# Substitutions in a minibinder against a CoA-binding protein

An arginine on one of the target's helices stands amid a strongly basic site, with an aspartate a turn away and hydrophobic side chains nearby. The target is a CoA-binding domain-containing protein from Woeseiaceae, and the binder is a two-helix minibinder of 63 residues. All structures and effects on binding here are computed estimates, and none has been measured.

Target sequence: MSSAQDEYDDNELRRILDDTDTIAMLGASPRGNRDSHRVMRYLQQKGYRVIPVNPTLDADQTILGERVYAALADIPDEFQMVDVFRRSDAVAGIVDELLALRNKPAFLWLQLGVSDVNAANKAEDAGIEVVMDRCLKIEHSRLFS

Starting binder: DAERRRALYAERLREEAQILRAIRAIDEGIGGREPTPAEERELERLYARYDRVFEELEELERQ

Folding the sequences together gives this model.
Amino acid sequence: MSSAQDEYDDNELRRILDDTDTIAMLGASPRGNRDSHRVMRYLQQKGYRVIPVNPTLDADQTILGERVYAALADIPDEFQMVDVFRRSDAVAGIVDELLALRNKPAFLWLQLGVSDVNAANKAEDAGIEVVMDRCLKIEHSRLFS
Amino acid sequence: DAERRRALYAERLREEAQILRAIRAIDEGIGGREPTPAEERELERLYARYDRVFEELEELERQ
């Protein structure tokens, strides 16, 4: 069980990253200077598919060659992980969205500075493994370099 | 030598995390409003630092 500021086991993080092929990224940005954009580019270079989700963008828009969706439920493809670049106060609502999906993802990854212990516990009670307050790019670089 | 390179790589990863946390904190303080000119300048500075650290990490990975 994870919580904010707990150390994660490296083998657990490796397994999560190895068990992921497709990532839905909440808070994805078309602006190349944004952290979510740079992380998306890194993950693509490492062989992950990253599907950007951002309700403030046009449905015809693309980010790094991927069509943008307004919501997780709009994504026609399966994904194993939801990667969150949003404020911590949005996490509870995001978990509710995950639990309403026809196919729940196996993993929820909350980026640096993003955590909500109560929401994480709710997701884990439903079988979704949660990582909080970590950067996917940084952990991937550290674990697979 | 190898020990020194691993230590430098780890330090650059820690620096990368510090930069990303600083960016996140500014973005969260802005929220939905327009950033101030000072916030814009600080974000530009942080992203420039991020670029340099990212390039250094790539270089270290090639060695």

That arginine is the target's R38, which faces the binder's helix 2. Helix 1 runs past the target's L112, I138 and R142. Each trial alters the reference, meaning the best design so far, and is compared with it.

## A17P/D51E

The binder's A17, in helix 1, grazes the target's L112 and I138, while D51, in helix 2, forms a salt bridge with the target's R38. Does A17P/D51E show enhanced affinity over the starting design?

No, predicted affinity is greatly diminished, and the variant cannot be placed reliably on the target. Proline probably disrupts helix 1, although its effect cannot be separated from that of the glutamate. Neither is kept.

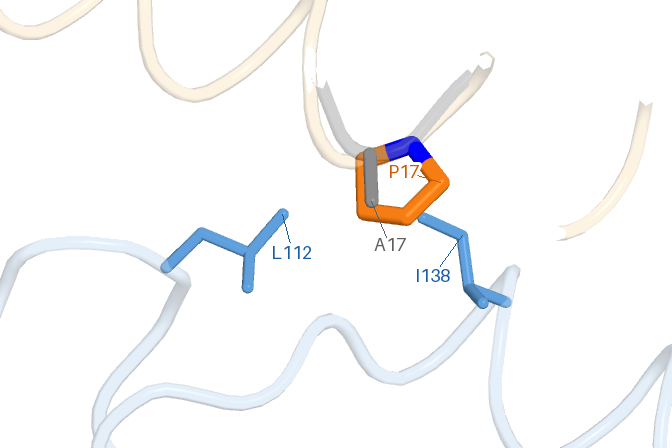
A17P, laid onto the earlier design's pose near L112 and I138, with the old side chain gray, the new one orange and target residues blue. Throughout, dashed lines are the polar contacts of just the one model drawn; the text follows the consensus of the predictions, so the two can differ.

## A10M/D51N

The binder's A10, in helix 1, makes no lasting contact, and D51 pairs with the target's R38. True or false: A10M/D51N strengthens binding?

True, predicted binding improves. M10 lies against the target's R142. N51 hydrogen-bonds to the target's R38 and N33 backbone, and the binder's E55 picks up a salt bridge with R38. An amide both donates and accepts hydrogen bonds, which may suit this spot, but either substitution could account for the gain. Both enter the reference.

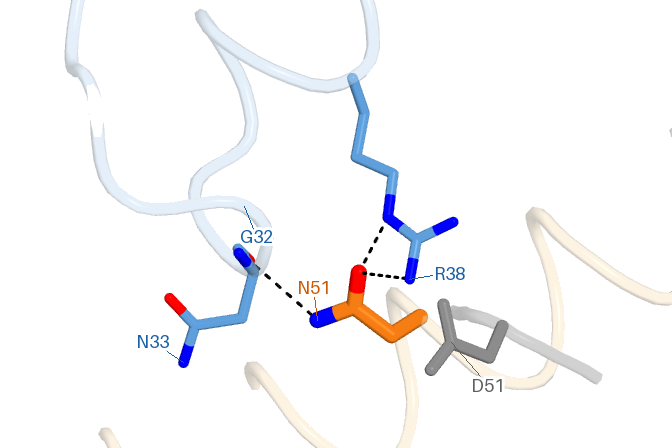
D51N beside the target's G32, N33 and R38.

## D27L

D27, in the binder's helix 1, only brushes the target's R87. Is binding gained or reduced with D27L?

Neither; it is predicted to be about unchanged. Leucine touches R87 just as lightly, probably too lightly for its chemistry to matter. The reference stands.

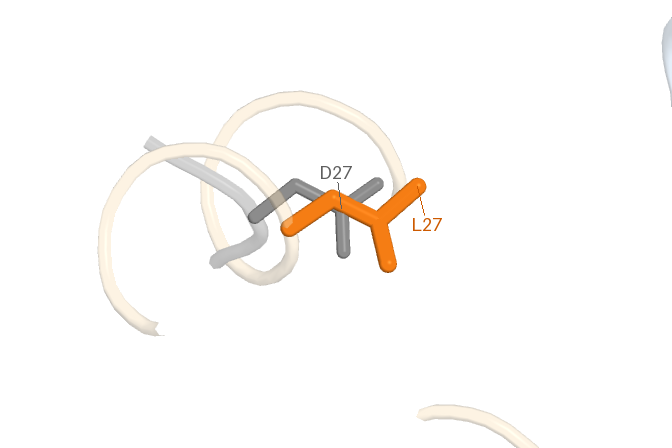
D27L, with no target residue close enough to be drawn.

## E55D

The binder's E55, in helix 2, forms a salt bridge with the target's R38. What happens to binding in the E55D variant?

It goes up in the prediction, and E55D is carried forward. Aspartate keeps the bridge, and the binder's E58 now pairs with R38 too. The shorter side chain may hold the arginine in a better position among its partners.

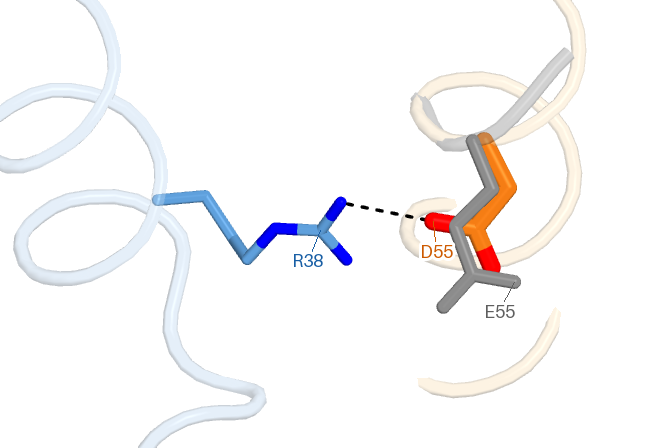
E55D with the target's R38.

## E3A

E3, at the start of the binder's helix 1, has no persistent target partner. How does E3A rate as a modification?

Neutral for predicted binding, and it is not kept. Alanine also stays clear of the target. A distant salt bridge appears between the binder's E61 and the target's K46, without evident benefit.

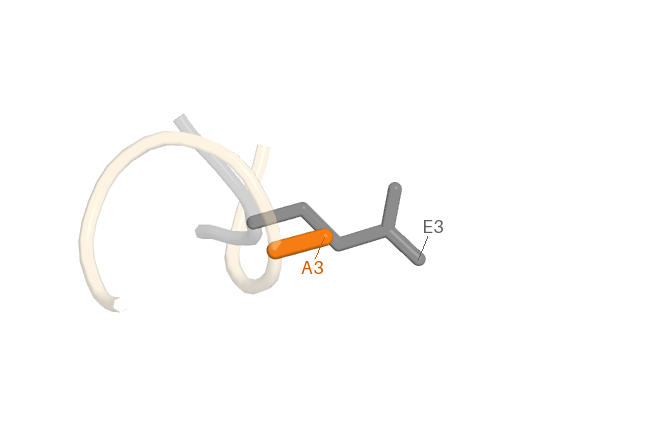
E3A, with no target residue near enough to show.

## Y9L

In the reference, the binder's Y9, in helix 1, rests against the target's S141 and hydrogen-bonds to S145. True or false: Y9L would boost affinity?

True, computed affinity goes up, and Y9L joins the reference. Leucine scarcely reaches either serine, but helix 2 gains contacts: F54 meets the target's Y42, and E61 bonds with the target's Y42 and K46. Removing the bulky ring may let that helix settle closer.

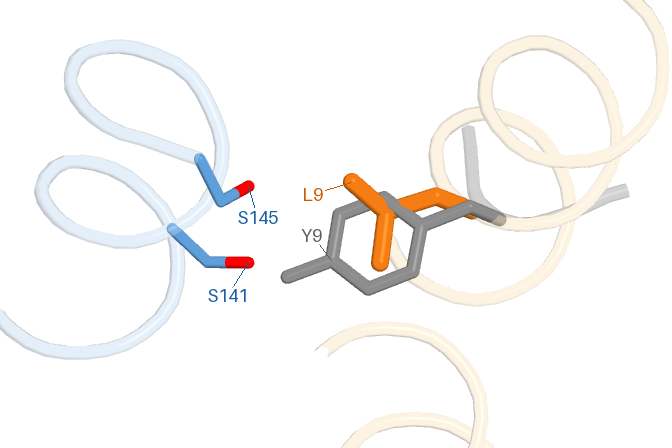
Y9L near the target's S141 and S145.

## L13I/Y50I

The binder's L13, in helix 1, nestles against the target's I138, S141 and R142. Y50, in helix 2, covers the target's D35 and R38. Does L13I/Y50I show enhanced affinity?

No, modelled affinity is sharply diminished, and the pair is dropped. I13 retains only the target's I138, I50 loses its hold, and the binder's F54 and E61 lose contacts with the target's Y42. Isoleucine branches close to the backbone and probably lacks the reach needed, though the blame cannot be assigned to one position.

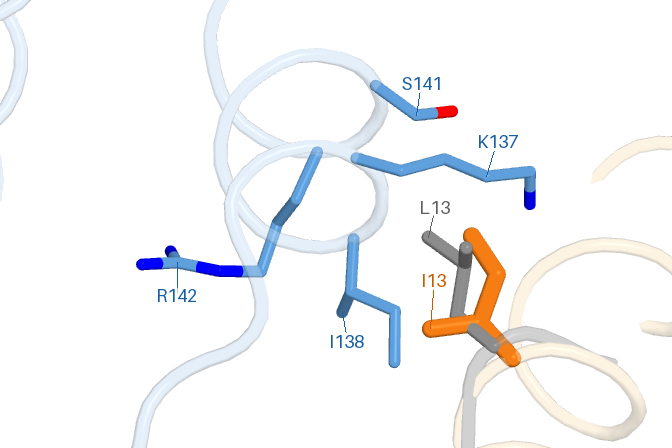
L13I among the target's K137, I138, S141 and R142.

## R24D

The binder's R24, in helix 1, forms a salt bridge with the target's D35 and leans on G113. True or false: R24D strengthens binding?

False; predicted binding gets much weaker, and no dependable bound arrangement emerges. A carboxylate facing the target's D35 would probably be repelled. The reference keeps its arginine.

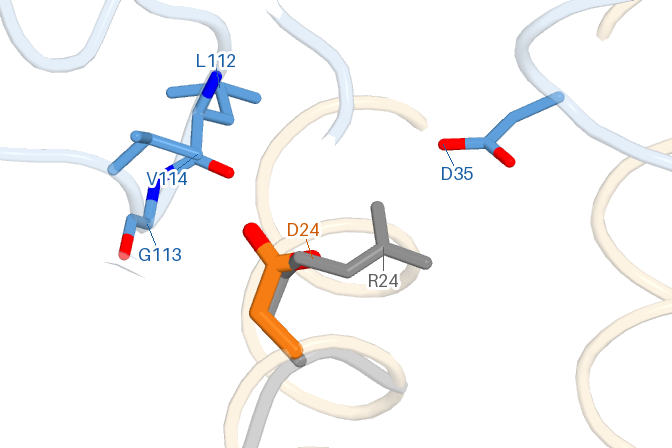
R24D, laid onto the earlier design's pose, with the target's D35, L112, G113 and V114.

## E61W

Near the end of helix 2, the binder's E61 hydrogen-bonds to the target's Y42 and S141, touches S145 and pairs with K46. Is binding gained or reduced with E61W?

Reduced, according to the prediction, so glutamate stays. Tryptophan lies against the target's Y42, K137 and S141 and still bonds to that serine. However, the K46 bridge and Y42 hydrogen bond vanish, and the binder's F54 parts from Y42. Added bulk apparently cannot make up for these losses.

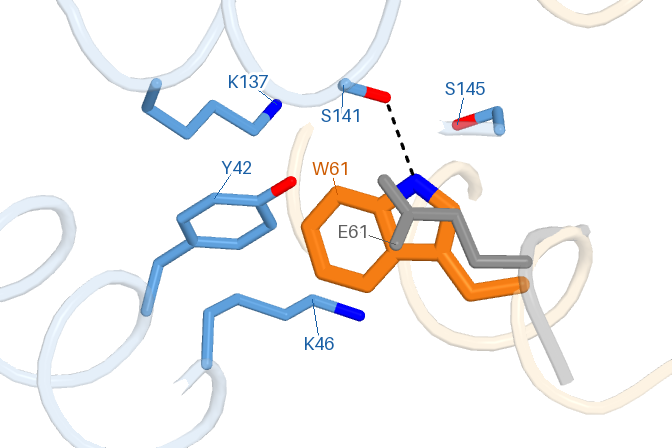
E61W with the target's Y42, K46, K137, S141 and S145.

## I30A

I30, late in the binder's helix 1, makes no regular contact with the target. What happens to binding with I30A?

It is predicted to stay put. Alanine is likewise out of contact, so the position probably contributes little to the interface. The reference is unchanged.

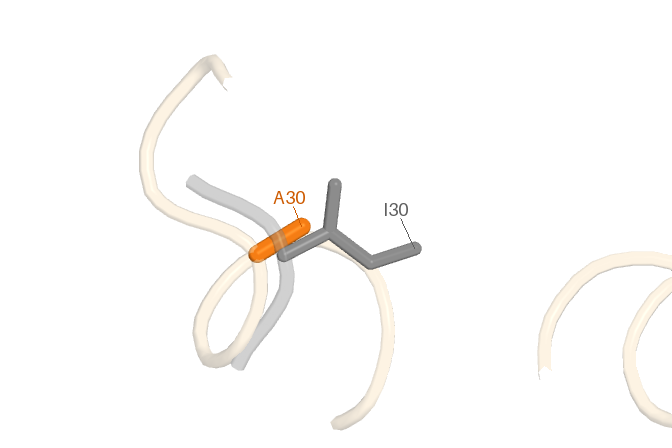
I30A, with no target residue close enough to appear.

## E58D

The binder's E58, in helix 2, forms a salt bridge with the target's R38. How does E58D rate?

Neutral, as modelled, and it is not adopted. Aspartate only skims the target's R38 and Y42. The lost bridge seems dispensable, perhaps because the binder's N51 and D55 still engage R38. It may therefore not be what made E55D helpful.

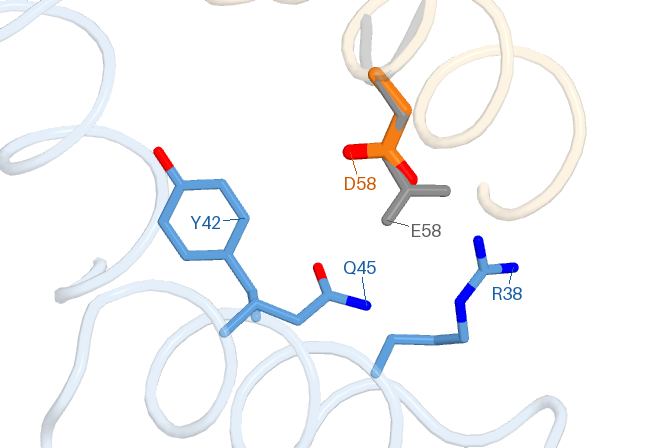
E58D near the target's R38, Y42 and Q45.

## R41A/L57D

Both positions lie in the binder's helix 2, where R41 has no settled target partner and L57 grazes the target's K137. True or false: R41A/L57D would boost affinity?

False; predicted affinity stays level, and neither is retained. A41 remains out of contact, and D57 forms no salt bridge with the target's K137. An opposite charge nearby appears insufficient without suitable geometry.

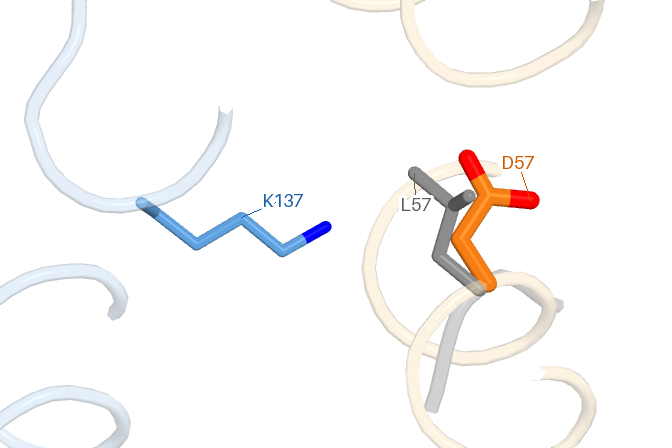
L57D beside the target's K137.

## R6Y/D55N

The binder's R6, in helix 1, hydrogen-bonds to the target's backbone at R142 and S145, while D55 pairs with the target's R38. Does R6Y/D55N show enhanced affinity?

No, computed affinity is diminished, and both are discarded. Y6 loses the backbone bonds and merely brushes the target's R142. N55 offers R38 only a neutral hydrogen bond, and the binder's E58 loses its bridge. Either substitution could be responsible, since each weakens a polar anchor.

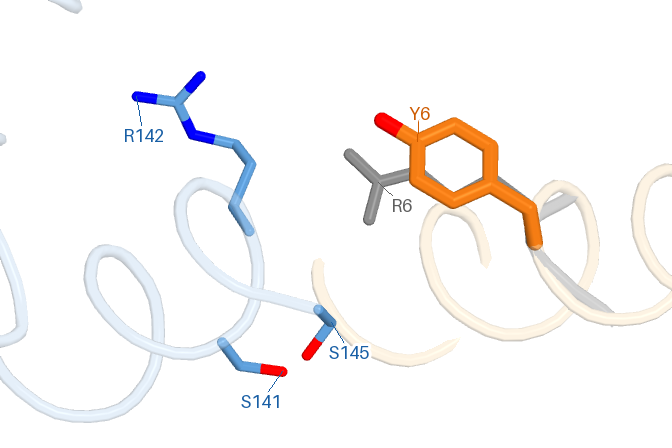
R6Y with the target's S141, R142 and S145.

## L57V

The binder's L57 has only a glancing contact with the target's K137. True or false: L57V strengthens binding?

False; predicted binding is essentially unchanged. Valine lightly touches the target's K137 and S141, suggesting a tolerant position at the rim. Leucine stays.

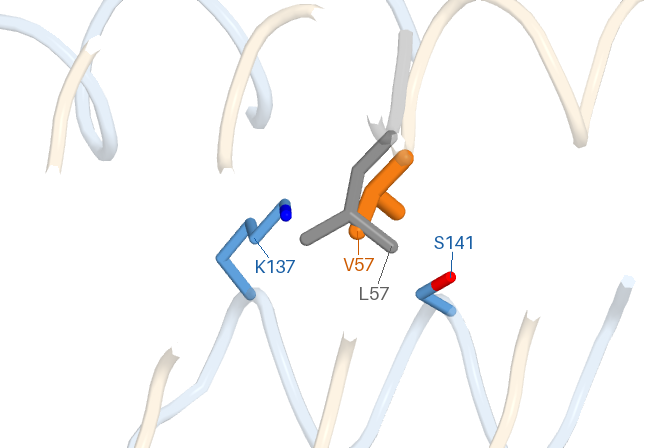
L57V near the target's K137 and S141.

## I26V/L57V

The binder's I26, in helix 1, does not engage the target, and L57 skims the target's K137. Is binding gained or reduced with I26V/L57V?

Neither, in the prediction. V26 stays out of contact and V57 behaves as before. A salt bridge appears between the binder's E44 and the target's R31 but brings no evident advantage. The reference stands.

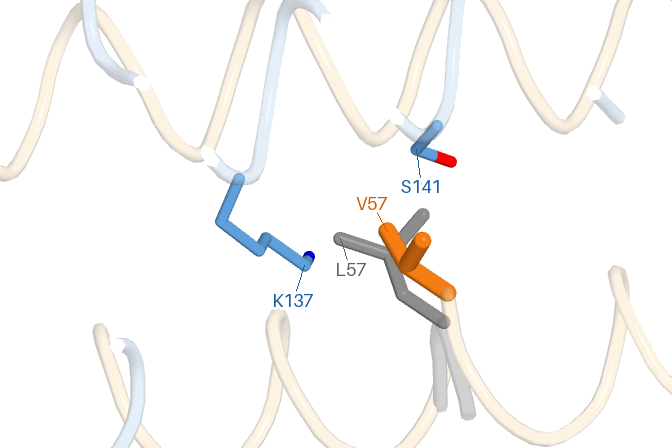
L57V, in the double variant, with the target's K137 and S141.

## R24N

The binder's R24 pairs with the target's D35 and rests on G113. What happens to binding with R24N?

It is expected to stay put, and arginine is retained. Asparagine gives up the salt bridge but remains against the target's G113 and hydrogen-bonds to its backbone. A positive charge thus seems optional, which supports repulsion as the trouble with R24D.

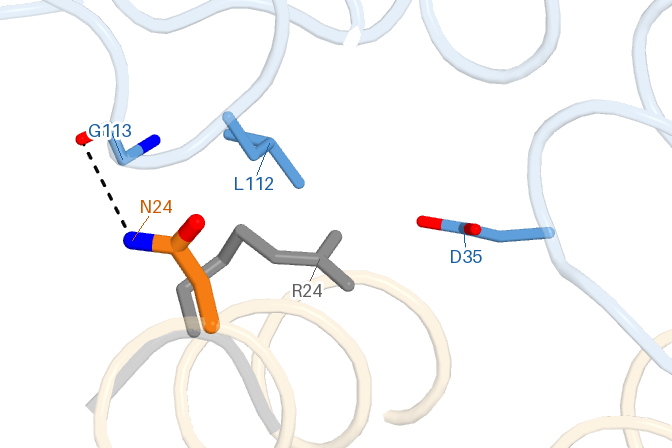
R24N with the target's D35, L112 and G113.

## What the target wants

The best design carries Y9L/A10M/D51N/E55D. It is predicted to bind far better than the start, with a confidently modelled interface.

Final binder: DAERRRALLMERLREEAQILRAIRAIDEGIGGREPTPAEERELERLYARYNRVFDELEELERQ

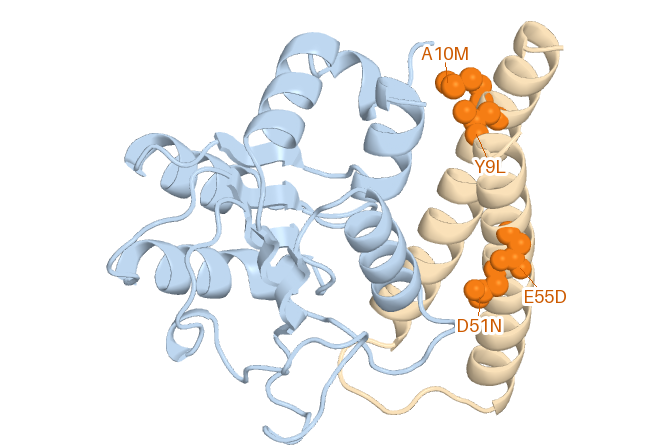
The whole final complex, with the target pale blue, the binder pale orange and side chains that differ from the start as orange spheres.

On helix 2, the predictions favor surrounding the target's R38 with an amide at binder position 51, a short acid at 55, and the rings of Y50 and F54. The binder's E61 suits the target's Y42 and K46 better than tryptophan does.

On helix 1, they favor hydrophobic M10 and L13 against the target's helix around I138 and R142, leucine over tyrosine at position 9, and R6 reaching the target's backbone. Position 24 accepts arginine or asparagine. The binder's E16, L20 and R21 meet the target's K137, L112 and D133 respectively, but were never varied. Binder positions 3, 26, 27, 30, 41, 57 and 58 tolerate the substitutions tried.

Above all, the predictions argue against an acid at position 24. On the evidence of paired substitutions, they also discourage proline within helix 1, isoleucine at 13 and 50 together, and giving up both R6 and the charge at 55.